# Fitting a minibinder to a transcription regulator, side chain by side chain

A tryptophan sits on a strand of this transcription regulator, its broad ring open to an approaching partner. Nearby are a phenylalanine, a helix bearing methionine, arginine and lysine, and a loop near the N-terminus. Facing them is a helical minibinder of 77 residues.

Target sequence: MSALGEQKRYSEMTKQELQQEIAELTEKARKAERMGMVNEYAVYERKIAMAKAYLLDPNDFQPGEIYEIEGDPGEYFKVRYLKGVFAWGYRLKGNGEEEALPISLLCKPNR

Starting binder: GLSPVEQVARALRELLLDVKYIDPDEAHEAWFKRELRRQVEAILRRVRSPEVRREVEKAYREALAELERVFEERRRQ

Computed backbone of the complex, before any changes:
Amino acid sequence: MSALGEQKRYSEMTKQELQQEIAELTEKARKAERMGMVNEYAVYERKIAMAKAYLLDPNDFQPGEIYEIEGDPGEYFKVRYLKGVFAWGYRLKGNGEEEALPISLLCKPNR
Amino acid sequence: GLSPVEQVARALRELLLDVKYIDPDEAHEAWFKRELRRQVEAILRRVRSPEVRREVEKAYREALAELERVFEERRRQ
């Protein structure tokens, strides 16, 4: 799949292509924020999070560990396993439902 | 401004625009469903009318079904 045909997926992009995509999305997010376009800002931020996951190393995240979730203050996520750029696990104060989060949303707690 | 039901429809449309950038596997689908649920929960927190609440919940069920259908179609391609 090429830029001249169907849209290239994030998993098919090189590091340079991902960095360029993130830079373009970041500029669009800043413009949307300045113009008060709250929904557009949120859409660009979600796309940035997805693209950024492909620049990270899943091996930096550990099954059994607890992480904070970017954008969800006070929410903690316990990782069960990693698959590709996703961590499967549960929110600690959730209903026990297993969720998949891109690893770009996982932040190490400060203690 | 958009009605609560129209806000659900917008949330779905914006997610569907992103489907072409991702692999349509189980993890991506789960995350898209989580994002839809999060937005609908925010809408429901602002809804006071039980009648409007029921309409939003129905729209959410329909949006989930459509998202699942789109992911299934993409998996076949």

Every structure and outcome here is computed from models of the interface, and none is measured. Each design adds mutations to the best binder so far, the incumbent, and is compared with it.

## The basic helix and the N-terminal loop

Problem: How should D18A+A27I rank against the incumbent in predicted binding?

Solution: Far below it. Binder Asp18 forms salt bridges with target Arg46 and Lys47, while Ala27 rests against target Phe86 and Trp88. Losing the charge or crowding the rings could each hurt, but the variant has no reliable pose to inspect.

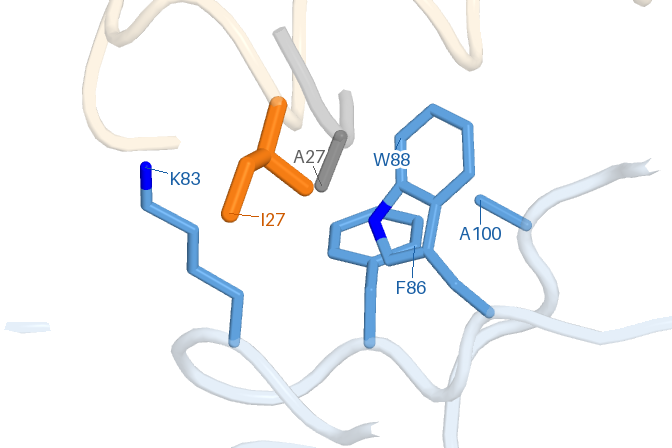
A27I beside target Lys83, Phe86 and Trp88, with the old side chain gray, the new one orange and target residues blue. Dashes in these pictures mark polar contacts in a single prediction; a bond that most other predictions lack is treated as absent in the text.

Problem: Would Y21L+I22V make the binder better?

Solution: Probably, yes. Leu21 keeps the tyrosine's packing on target Gln7 and Tyr10, and its backbone hydrogen bond to Tyr10. The shorter Val22 leaves Tyr10 but stays on target Met50. Binder Glu14 gains hydrogen bonds to target Asn39 and Arg46, although Trp31 loses some packing. The trimmed pair may let the first helix settle differently, and this design becomes the incumbent.

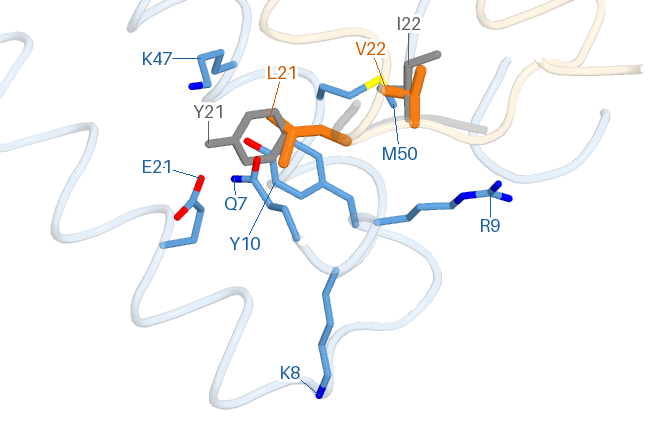
Y21L+I22V with target Gln7, Tyr10 and Met50.

Problem: Does R10H+R74Y retain less predicted affinity than the incumbent?

Solution: Yes, it retains less. Tyr74 replaces a like-charge encounter with target Arg9 by packing and a hydrogen bond, which looks helpful. However, His10 hardly reaches target Asn39, where the arginine packed, and binder Glu14 loses its bond to that residue. The contacts do not settle which mutation costs more.

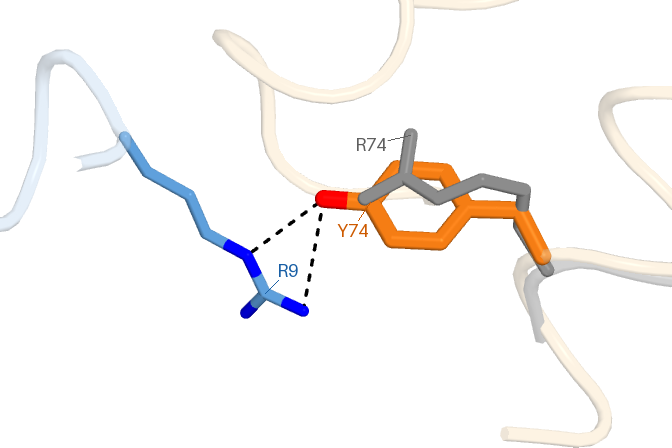
R74Y next to target Arg9.

Problem: True or false: L21M+D23G+E26D+R37K strengthens predicted binding.

Solution: False; it gets much weaker. Met21 preserves the leucine's contacts, Asp26 gains a salt bridge to target Lys83, and position 37 has no stable partner before or after. The likeliest culprit is Gly23, which gives up the aspartate's salt bridge to target Arg9 and hydrogen bond to Ser11.

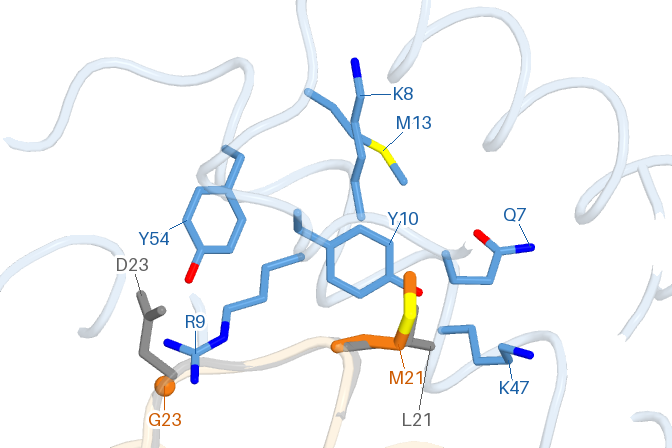
L21M+D23G near target Gln7, Arg9 and Tyr10.

Problem: Following R10L+Q39S, how does modelled binding compare with the incumbent's?

Solution: It is comparable, so the incumbent stays. Leu10 only brushes target Asn39, and binder Ser39 drops the glutamine's marginal contacts. Binder Glu14 again loses its bond to Asn39, while Trp31 regains packing on target Arg46. The edge around Asn39 appears forgiving.

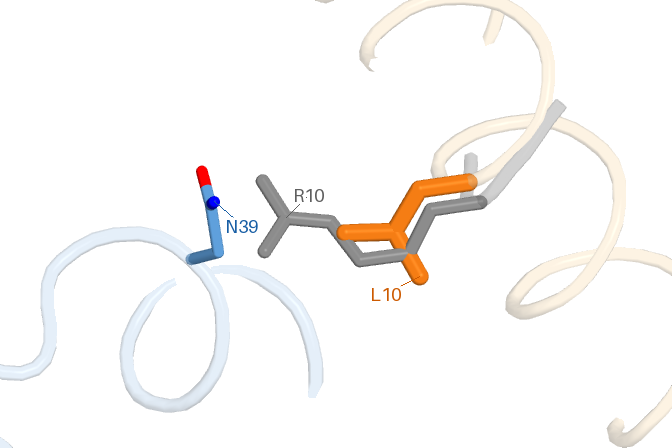
R10L beside target Asn39.

Problem: Does L21F+R37M strengthen predicted binding?

Solution: No, it gets weaker. Phe21 contacts target Gln7 and Tyr10 as leucine does, and neither residue at position 37 holds on to the target. Binder Glu14 loses its bonds to target Asn39 and Arg46, but the local contacts offer no clear cause.

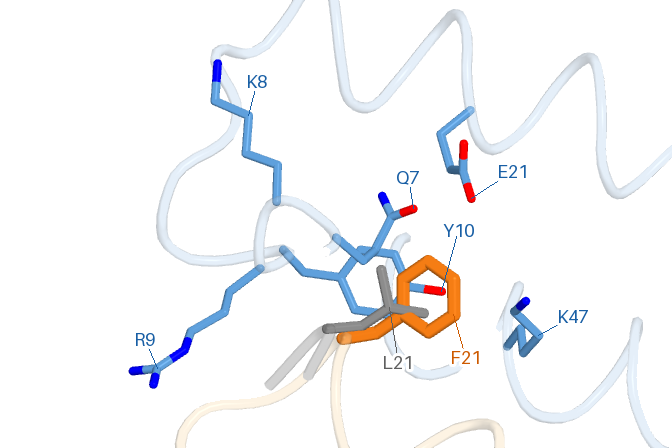
L21F with target Gln7 and Tyr10.

## The hydrophobic centre and its charged borders

Problem: Where should E14N+W31F rank against the incumbent in predicted binding?

Solution: Above it, and both mutations carry forward. Asn14 keeps the glutamate's contacts with target Asn39 and Val43. Phe31, on the second helix, retains the tryptophan's packing on target Phe86, Leu101, Pro102 and Leu105, and adds Arg46 and Met50. The smaller ring may fit between the target's helix and strands more neatly, though neither mutation is tested alone.

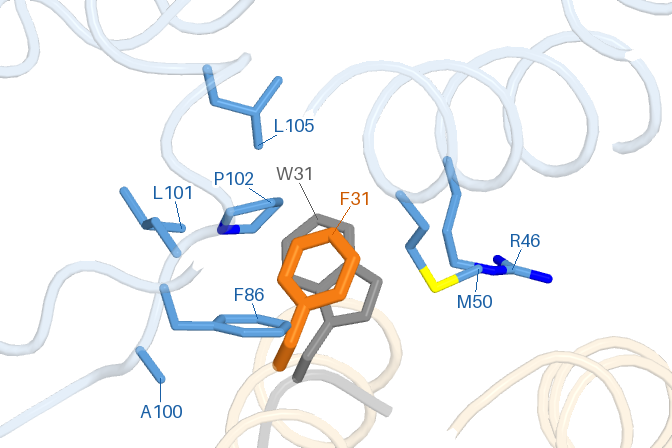
W31F among target Arg46, Met50, Phe86 and Pro102.

Problem: Would V22E+A30I+F31L+R74E make the binder better?

Solution: Probably not; it looks far worse, and no trustworthy pose emerges. Glu22 puts charge where valine met target Met50, Ile30 adds bulk where alanine met Trp88, and Leu31 removes the central ring. Glu74 might complement target Arg9, but any benefit is hidden.

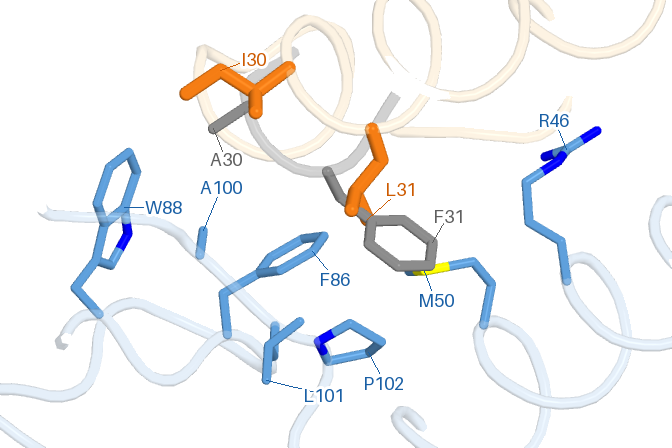
F31L+A30I with target Met50, Phe86 and Trp88.

Problem: Does A30G+R34M retain less predicted affinity than the incumbent?

Solution: Yes, much less. Gly30 loses the alanine's contact with target Trp88, and glycine tends to destabilize helices. Met34 still packs on target Leu101 but cannot form the arginine's salt bridges to Asp72 and Glu99. Either loss could contribute.

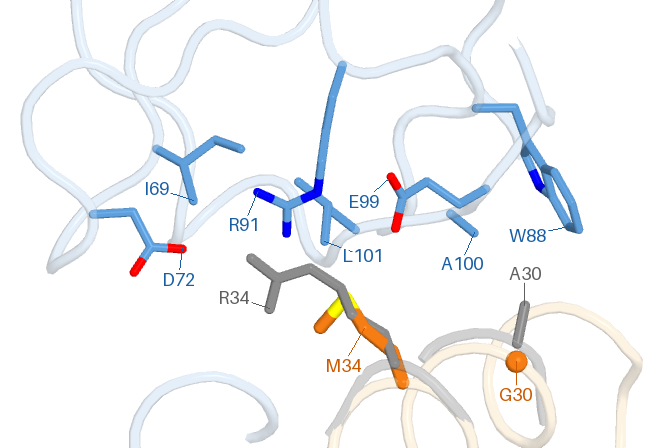
A30G+R34M near target Asp72, Trp88, Glu99 and Leu101.

Problem: True or false: R10D+D18N+P24V+F31V strengthens predicted binding.

Solution: False; it gets far weaker, with no dependable pose. Asp10 reverses a charge beside target Asn39, and Val24 replaces a loop proline that grazed target Arg9. More suspect are Asn18, which cannot form salt bridges to target Arg46 and Lys47, and Val31, probably too short to span the central patch.

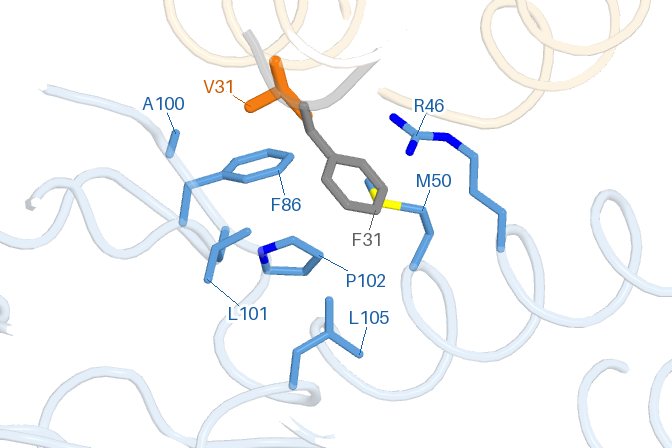
F31V with target Arg46, Met50, Phe86 and Pro102.

Problem: Following F31M+R37D, how does modelled binding compare with the incumbent's?

Solution: It is far worse. Met31 keeps target Met50, Phe86 and Pro102 but loses Arg46, Leu101 and Leu105. Asp37 forfeits the arginine's salt bridge to target Glu99, and the binder's first helix also sheds packing. A flexible chain seems a poor substitute for the ring, though the charge reversal may share the blame.

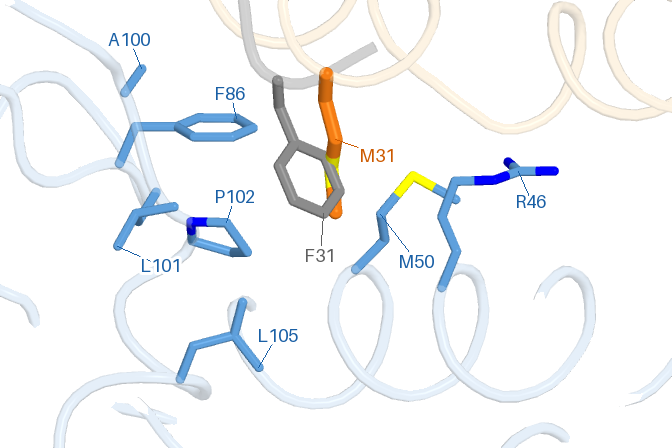
F31M among target Arg46, Met50, Phe86 and Leu101.

Problem: Does D18N+E35D strengthen predicted binding?

Solution: No, it gets much weaker. Asn18 still lies against target Lys47, but its salt bridges to Lys47 and Arg46 are gone. Asp35 keeps the glutamate's packing on Arg46 and adds a salt bridge, without rescuing the design. This suggests that the target wants negative charge at binder position 18 specifically.

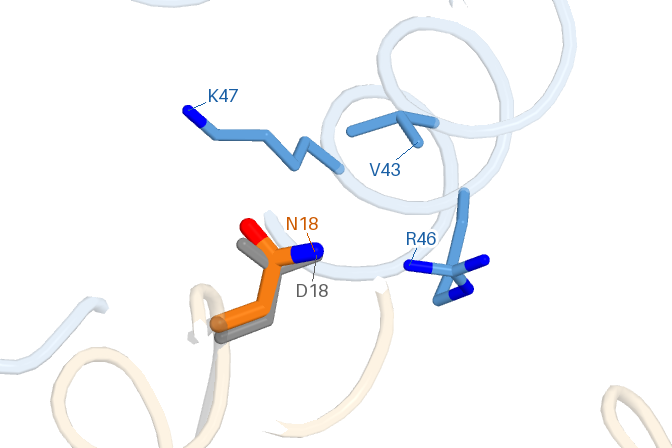
D18N beside target Val43, Arg46 and Lys47.

Problem: How should D18E+K20L+A27D+F32Y rank against the incumbent in predicted binding?

Solution: Above it, so it becomes the incumbent. Glu18 keeps the salt bridge to target Arg46 and trades the one to Lys47 for packing on Val43. Asp27 stays against target Phe86 and Trp88, adding a hydrogen bond to Trp88 and a salt bridge to Lys83. Leu20 remains peripheral, and Tyr32 touches target Met50 as phenylalanine did. Asp27's polar contacts are a plausible source of the gain, but the credit belongs to the set.

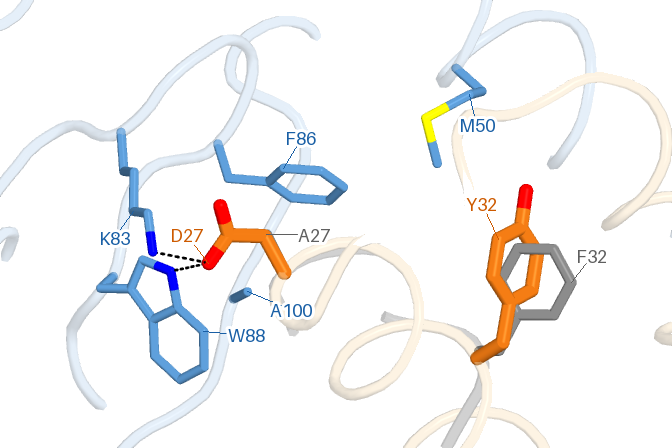
A27D+F32Y with target Met50, Lys83, Phe86 and Trp88.

## Around the rim

Problem: Would L21Y+V52L make the binder better?

Solution: Probably not; it looks unchanged. Tyr21 keeps the backbone bond to target Tyr10 and adds a hydrogen bond to Gln7 and packing on Gln7 and Lys47. Position 52, on the third helix, stays clear of the target. Extra contacts need not improve a prediction.

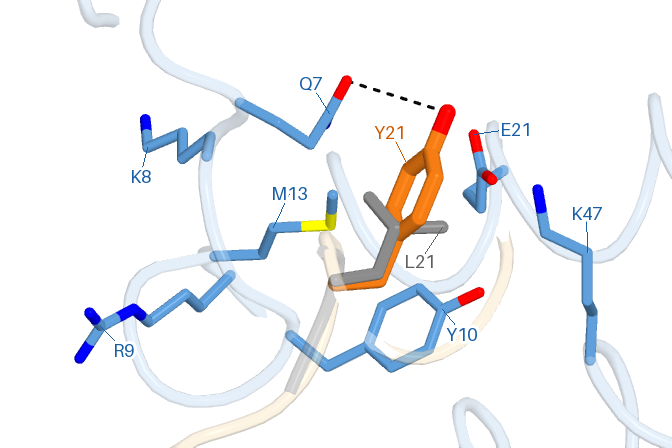
L21Y near target Gln7, Tyr10 and Lys47.

Problem: Does R10K+E18Q+L20I+E26G retain less predicted affinity than the incumbent?

Solution: Yes, far less. Gln18 packs on target Arg46 and Lys47 but has no salt bridge, echoing the earlier neutral replacements. Lys10 also loses the hydrogen bond to target Asn39, and Gly26, which like the glutamate has no lasting target contact, may loosen its helix. Ile20's new packing on target Gln7 does not compensate.

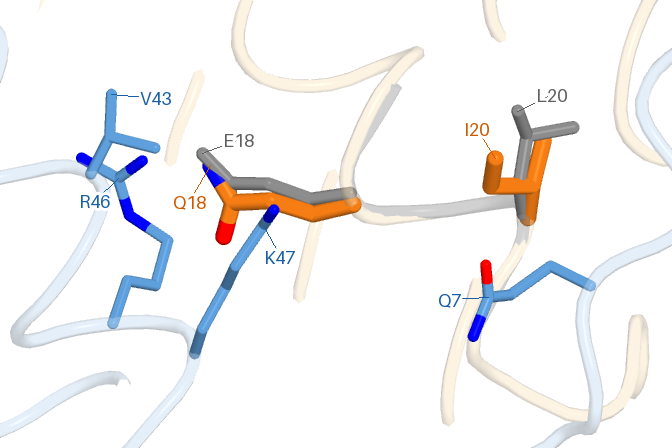
E18Q+L20I with target Gln7, Arg46 and Lys47.

Problem: True or false: R10L+R34G strengthens predicted binding.

Solution: False; it is essentially unchanged. Leu10 keeps packing on target Asn39 without the hydrogen bond. Gly34 gives up salt bridges to target Glu97 and Glu99, but also escapes the like charge of Arg91. Binder Arg34 thus seems dispensable here, which casts suspicion on A30G in the earlier pair, although the incumbent has since changed.

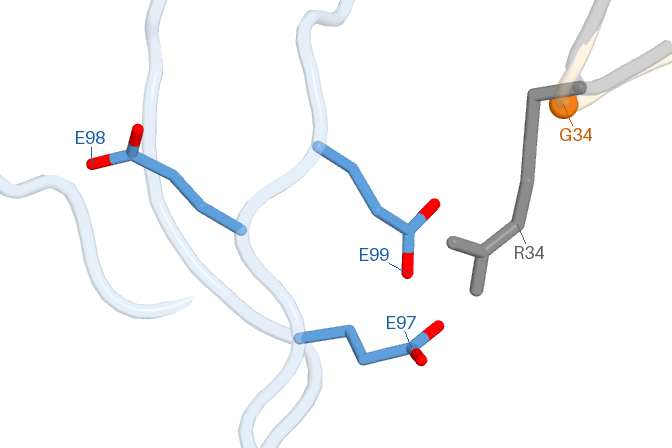
R34G beside target Glu97, Glu98 and Glu99.

Problem: Following L20P+L21A, how does modelled binding compare with the incumbent's?

Solution: It is comparable. Pro20 packs on target Gln7, which leucine only skimmed. Ala21 retains both packing and the backbone bond with target Tyr10, an interaction that needs no large side chain.

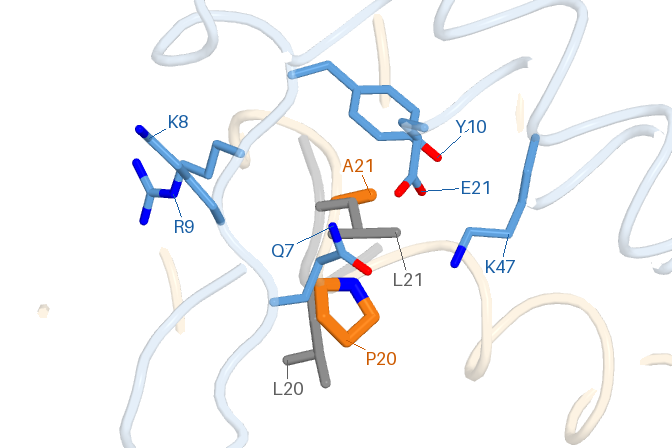
L20P+L21A near target Gln7, Arg9 and Tyr10.

Problem: Does D23Y+H28F strengthen predicted binding?

Solution: No, it gets far weaker, and the pose is uncertain. Tyr23 removes the acid that engages target Arg9 and Ser11. Phe28 could in principle pack on target Met50 and Phe86 as histidine does, but cannot hydrogen-bond to Tyr54. Either polar loss may matter.

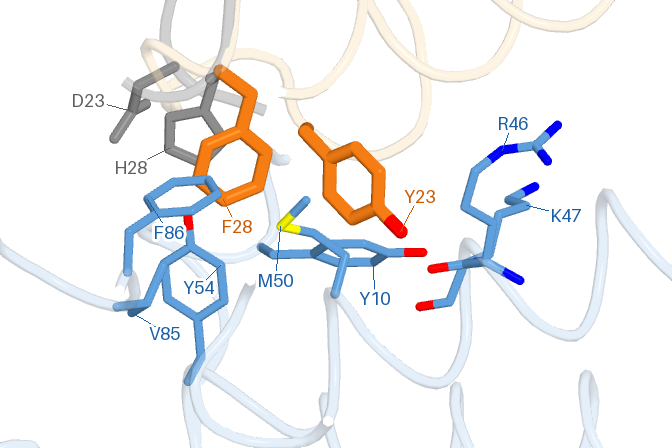
D23Y+H28F laid onto the incumbent's pose, with target Tyr10, Met50, Tyr54 and Phe86.

## What this target wants

The best design carries E14N+D18E+K20L+Y21L+I22V+A27D+W31F+F32Y. Its predicted binding is far better than the starting binder's, and its interface is modelled with confidence.

Final binder: GLSPVEQVARALRNLLLEVLLVDPDEDHEAFYKRELRRQVEAILRRVRSPEVRREVEKAYREALAELERVFEERRRQ

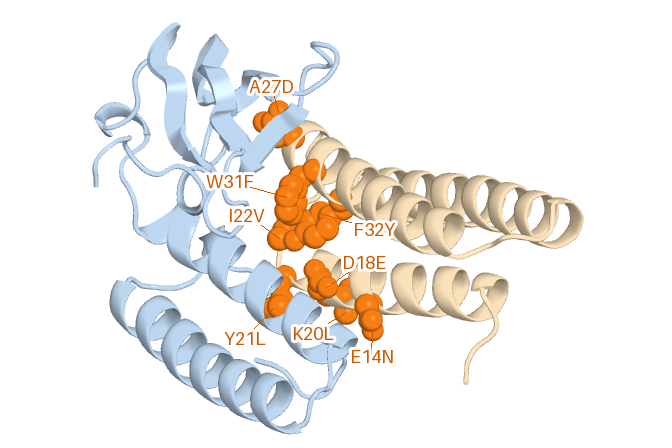
The final complex, with the target pale blue, the binder pale orange and side chains that differ from the start as orange spheres.

The predictions favor an aromatic ring, preferably phenylalanine, at binder position 31, against target Arg46, Met50, Phe86 and Pro102. Around it, they favor Val22, His28 and Tyr32 on target Met50, with the histidine also bonding to Tyr54, and a small Ala30 against Trp88.

They also favor acidic binder residues facing the target's positive charges: Asp or Glu at 18 for Arg46, Asp23 for Arg9, and Asp27 for Lys83 and the Trp88 ring nitrogen. Position 21 supplies a backbone bond to target Tyr10 and accepts several side-chain sizes, while positions 10, 20 and 34 allow some variation.

The changes to avoid are neutralizing binder position 18 or 23, removing the ring at 31, and replacing Ala30 with glycine or a bulky residue. Each appears only in designs predicted to bind far worse, though always alongside other mutations.